# Side chains at the interface of a minibinder and a predicted acetyltransferase

The target was a predicted acetyltransferase from Peptoniphilus ivorii, or possibly one domain of it.

Target sequence: MKFTESLPAVEAYNALRLSSGIGNAKAPAQVRRALAGSLYVISGYDGEKLVAMGRIVGDGGITYGIADVMVDRAYQGKGLGEEIVSRIDDWLDANTEGECFIMLLANAGAARFYARHGFRYVDPKMVGMLRT

Starting binder: SEDDVDRDSEAGRAIRQAISRLLRRLLKEAIALRDQGRPEAPELIGELKALLRALSSGSMPFSEVRRRAEEIERRIAAV

Folding the sequences together gives this model.
């Protein structure tokens, strides 16, 4: 298993979206903008097959989001998600300064996993809000 | 001594920022060693992250954080 910060090909990204179950494929131009606009992308390969990834978006100063933490269903339960989040956490420690707002949306089954990596539910006085 | 400075003063915040920059530089170097496959890197990364937490919480004097960071720097250089 090999991890790299090189951006994955558009087709590989979309294949992983489908195989991980996170959602549908996205238009190629949208994928290119999203990957190019990320502060950090970490990708895991089995040979030439993209099987895991995650990325950090944000303004580089105050507000950051973690997105596209995805593992191919056939590769789940093998510690790949942990490795992706660990590398994201390392990047955050190395590249953020002062208090920052660092957020993600997790499905309910992943909350305990993210809690082991220093994330917590939002305050009782705050909720997450989605547009659309 | 830097340990005598009020941590909440402008001078204390400047000292903390300087030590933090040192730790983050070293953390980037240790991460690069991990990317090269060096078996020493995971321990170095863990120690640097623990020092960042200790610096942030105030649980360790500035001079002790700096001393440990410099020790880690020598260990990185020896890899």
């Amino acid at each position: 298993m090999k991890f790299t910060e090189s951006l994955p090909a558009v087709e590989a990204y979309n294949a992983l979206r489908l195989s991980s179950g996170i959602g549908n494929a996205k238009a190629p131009a949208q994928v290119r903008r999203a990957l190019a606009g990320s502060l950090y992308v970490i990708s895991g390969y089995d040979g030439e097959k993209l099987v895991a990834m995650g990325r950090i978006v944000g303004d580089g100063g105050i507000t950051y989001g973690i997105a596209d933490v995805m593992v191919d269903r056939a590769y789940q339960g093998k510690g790949l998600g942990e490795e992706i989040v660990s590398r994201i956490d390392d990047w955050l420690d190395a590249n953020t300064e002062g208090e920052c707002f660092i957020m993600l949306l997790a499905n309910a089954g992943a909350a305990r996993f993210y809690a082991r990596h220093g994330f917590r539910y939002v305050d009782p006085k705050m909720v997450g809000m989605l547009r659309t | 001594s830097e340990d005598d400075v009020d941590r909440d003063s402008e001078a204390g915040r400047a000292i903390r920022q300087a030590i933090s920059r040192l730790l983050r530089r070293l953390l980037k170097e240790a991460i690069a060693l991990r990317d090269q496959g060096r078996p020493e890197a995971p321990e170095l990364i863990g120690e640097l992250k623990a020092l960042l937490r200790a610096l942030s919480s105030g649980s360790m004097p500035f001079s002790e954080v700096r001393r440990r960071a410099e020790e880690i720097e020598r260990r990185i250089a020896a890899v």

All structures and outcomes here were computed, and none was measured in an experiment.

## Binder residues facing the target's R87–A94 helix

The first mutant was I31M, in helix 1 of the binder, where isoleucine had rested against target D90. Under I31M, the predicted affinity moved sharply upward, and this became the best design so far. M31 lay against the same D90, so the contact alone did not explain the gain. Methionine is longer than isoleucine, unbranched and more flexible, and it may have settled more easily against the target helix.

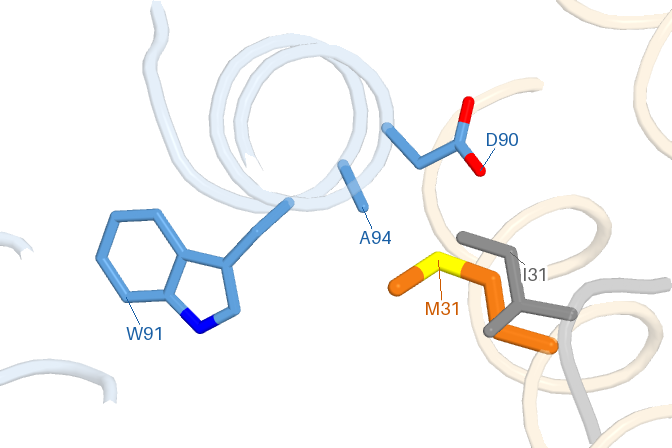
I31M beside target D90, W91 and A94, with the old side chain gray, the new one orange and target residues blue. Each close-up shows one of several predicted models, with close polar atoms joined by dashes; the text follows the consensus of the predictions, so the two can differ.

L52A shortened a helix 2 leucine that only grazed target D93. In terms of predicted binding, it made the binder inferior to the best design so far. A52 had no consistent contact with the target, and a salt bridge between binder R21 and target E97, present in the I31M design, disappeared. The leucine's bulk may have helped position the binder despite its light contact.

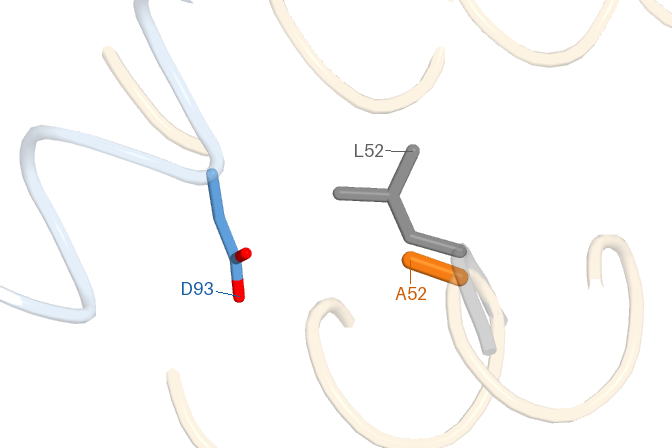
L52A next to target D93.

R34F replaced a helix 1 arginine that formed a salt bridge with target D90 and leaned on target R87, despite their shared positive charge. Once R34F was in the sequence, the expected affinity was far lower. The binder could no longer be placed reliably on the target. Pairing with D90 was probably worth much more than any relief from repulsion by R87.

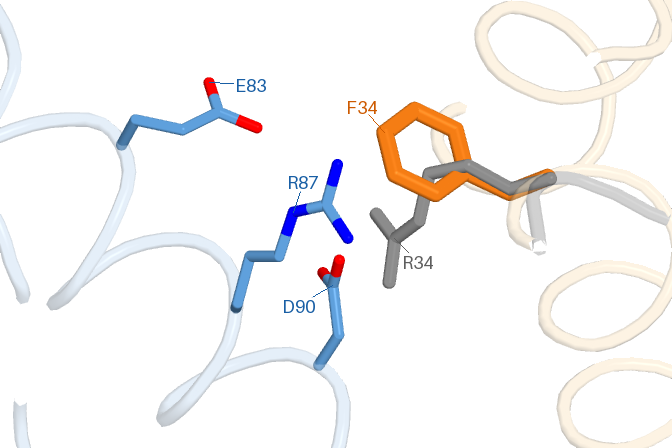
R34F laid onto the earlier design's pose, with target E83, R87 and D90.

L27Q put a polar amide in place of a helix 1 leucine that nestled against target D93 and A94. Bearing this replacement, the binder was predicted to bind much less strongly. No trustworthy bound arrangement emerged. Leucine likely covered the small nonpolar patch around A94, where glutamine would have to shed water with little in return.

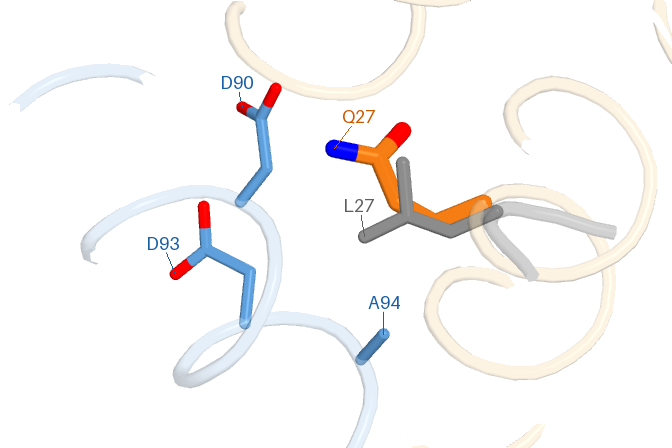
L27Q with target D90, D93 and A94.

## The flanks near target E5, D93 and E97

D35Y exchanged a helix 1 aspartate that sat close to another negative charge, target E5. Under D35Y, the computed affinity moved downward. Y35 only brushed F3 and T4 on the target's N-terminal strand, and binder R21 lost its bridge to target E97. Removing the like charge was not enough, perhaps because the large, rigid ring fitted poorly against the strand.

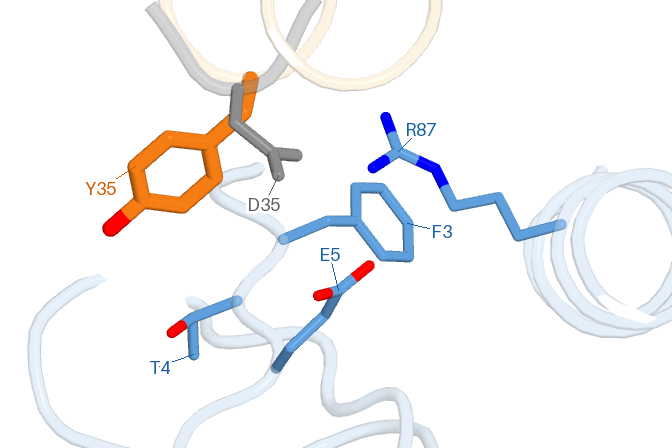
D35Y among target F3, T4, E5 and R87.

L52V returned to the binder leucine at the edge of target D93. In modelled binding, the mutant fell short of the best design so far, which still carried I31M alone. V52 kept a faint contact with D93, but the bridge from binder R21 to target E97 was again missing. Both alanine and valine are smaller than leucine, which suggested that its reach helped seat the binder.

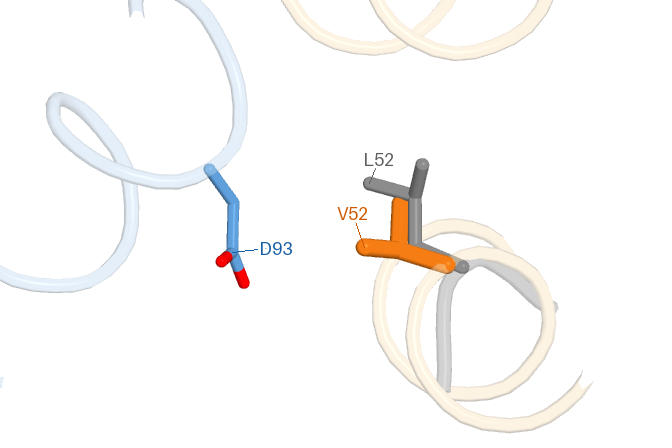
L52V next to target D93.

R24H altered a helix 1 arginine that lay along target A94 and E97. With R24H in the sequence, predicted affinity was much lower. H24 kept both contacts and added hydrogen bonds to the backbone of target D93 and T96, while binder R21 lost its bridge to E97. Histidine is shorter and mostly neutral, so the new bonds probably could not make up for a long, positive side chain beside this acidic loop.

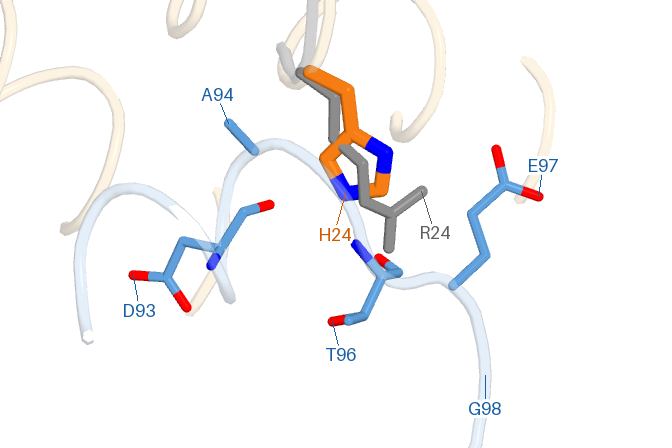
R24H with target D93, A94, T96, E97 and G98.

## Binder helix 2 and the target's aspartates

I45L swapped a helix 2 isoleucine, in marginal contact with target D90, for its isomer. Carrying I45L, the binder was expected to bind less strongly. L45 skimmed D90 just as lightly, so the contacts offered no explanation. The different branching may have affected packing within the binder.

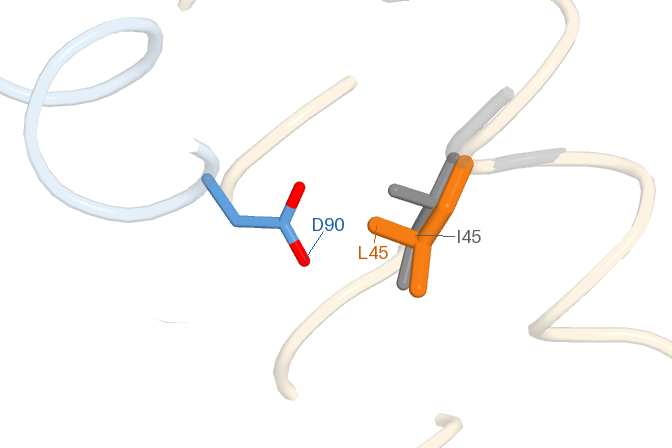
I45L next to target D90.

K49A removed a helix 2 lysine that formed salt bridges with target D89, D90 and D93. Under K49A, modelled affinity dropped steeply. The binder's position on the target became uncertain. Those aspartates cluster on neighboring turns of the target helix, and a flexible lysine reaching among them probably served as an electrostatic anchor, which alanine could not supply.

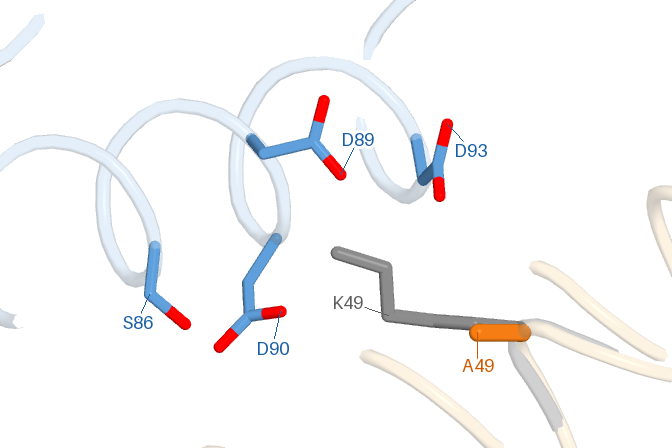
K49A overlaid on the earlier design's pose, with target S86, D89, D90 and D93.

## Along the contact face of binder helix 1

K28V replaced a binder lysine that rested on target A94. For binding the target, the prediction put this mutant below the best design so far. The binder adopted a different pose, in which V28 had no lasting target contact. Valine may have been too short to reach A94, and its branching near the backbone also suits a helix less well.

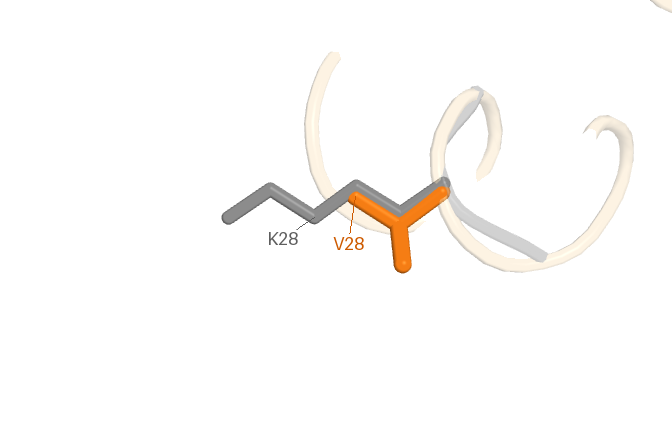
K28V with the old binder laid onto the new pose and no target residue near enough to draw.

M31Q exchanged the binder methionine lying against target D90 for a polar side chain of similar length. Once M31Q was in place, computed affinity was lower. Here too the binder sat differently, and Q31 found no regular partner on the target. Length and flexibility were apparently insufficient without methionine's nonpolar character.

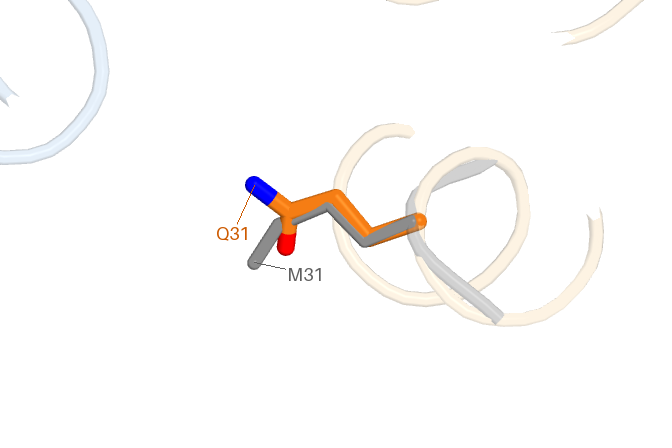
M31Q with the old binder superimposed on the new pose and no target residue close enough to show.

R34Y put another aromatic residue in place of the binder arginine that bridged to target D90 and touched target R87. Bearing R34Y, the binder was predicted to bind far less strongly. As with phenylalanine, no dependable complex was found. Tyrosine's hydroxyl can donate a hydrogen bond, but that seemed a poor substitute for a positive charge facing D90. Either ring might also have been awkward to accommodate.

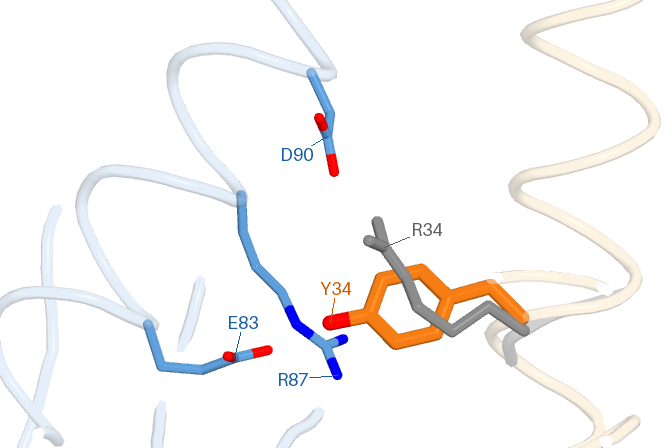
R34Y placed on the earlier design's pose, with target E83, R87 and D90.

D35L gave the binder an aliphatic side chain where its aspartate had faced the like charge of target E5. Under D35L, predicted affinity moved upward, and I31M+D35L became the best design so far. L35 settled against target T4 and E5, and binder M31 now also reached target W91. Leucine plausibly removed the repulsion while fitting more snugly than tyrosine had. The bridge from binder R21 to target E97 was lost here as well, so its loss alone did not doom a mutant.

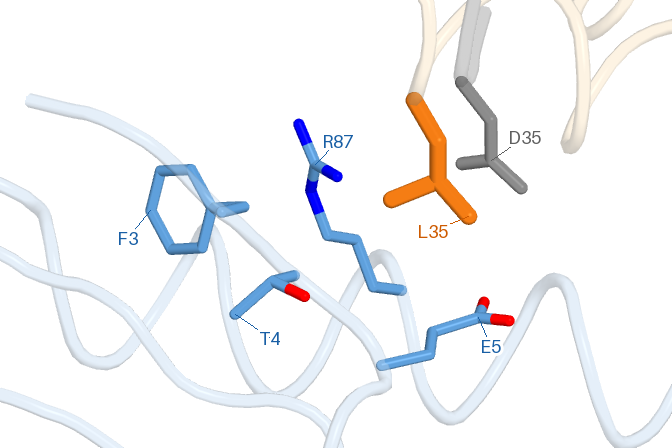
D35L among target F3, T4, E5 and R87.

## Around target D90 and W91

K49A was then made in the I31M+D35L background, where the lysine bridged to target D89, D90 and D93 and also pressed against D90. In terms of expected binding, it left the binder far inferior to the best design so far. Again there was no convincing placement on the target. The added packing at binder positions 31 and 35 apparently could not replace those charge pairs.

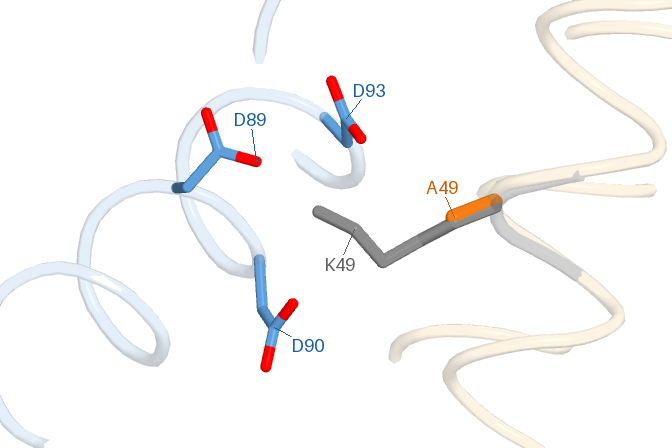
K49A laid onto the earlier design's pose, with target D89, D90 and D93.

M31G removed the binder side chain that lay across target D90 and W91. With glycine there, modelled affinity was much lower. The complex had no well-defined arrangement. Glycine would leave a gap in the middle of the interface and tends to destabilize helices, and either effect could have contributed.

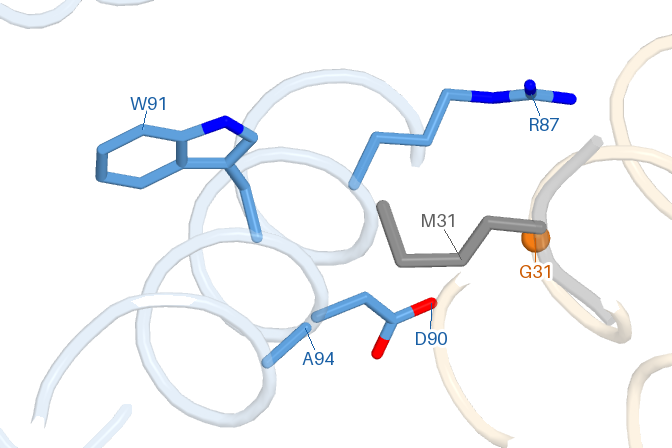
M31G with target R87, D90, W91 and A94.

M31K put a positive charge in place of the same methionine, against target D90 and W91. Bearing M31K, the binder was computed to bind much more weakly. No reliable pose was obtained, even though a salt bridge to D90 might have looked possible. Binder R34 and K49 already paired with that aspartate, so another cation may have crowded them while sacrificing nonpolar contact with W91.

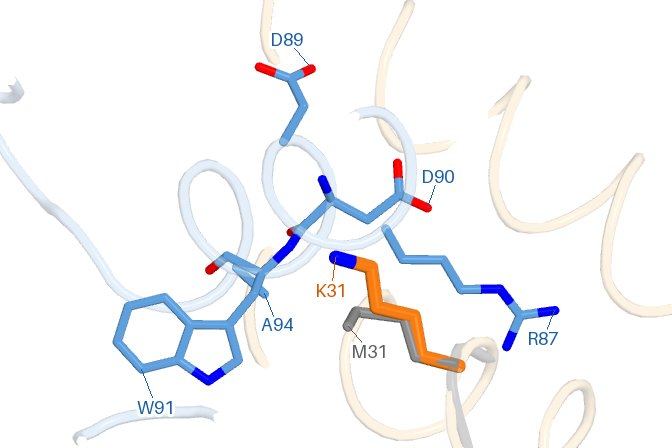
M31K overlaid on the earlier design's pose, with target R87, D89, D90, W91 and A94.

## The interface as a whole

The best design overall was I31M+D35L, which had a confidently modelled interface and was predicted to bind far better than the starting binder.

Final sequence: SEDDVDRDSEAGRAIRQAISRLLRRLLKEAMALRLQGRPEAPELIGELKALLRALSSGSMPFSEVRRRAEEIERRIAAV

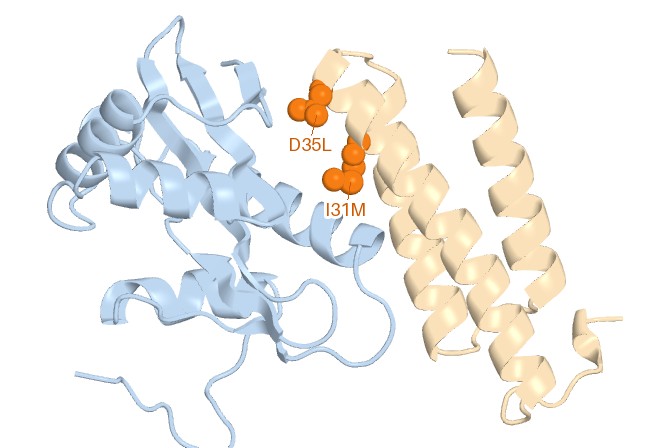
The final complex, with the target pale blue, the binder pale orange and the side chains that differ from the start as orange spheres.

The predictions favored long, positive side chains facing the target's acidic helix and the loop after it: binder K49 at target D89, D90 and D93, binder R34 at D90, and binder R24 beside A94 and E97. Every replacement tried at these positions carried a large predicted cost.

Between those charges they favored nonpolar packing, with binder L27 against target D93 and A94 and a flexible M31 against target D90 and W91. At binder position 35, facing target T4 and E5, leucine was preferred to both aspartate and tyrosine. Binder K28, I45 and L52 also fared better than the alternatives tried, despite their modest contacts.

The changes to avoid, by these predictions, were removing the positive charges, putting polar or charged residues into the nonpolar middle, and trimming side chains at positions 28, 31 or 52.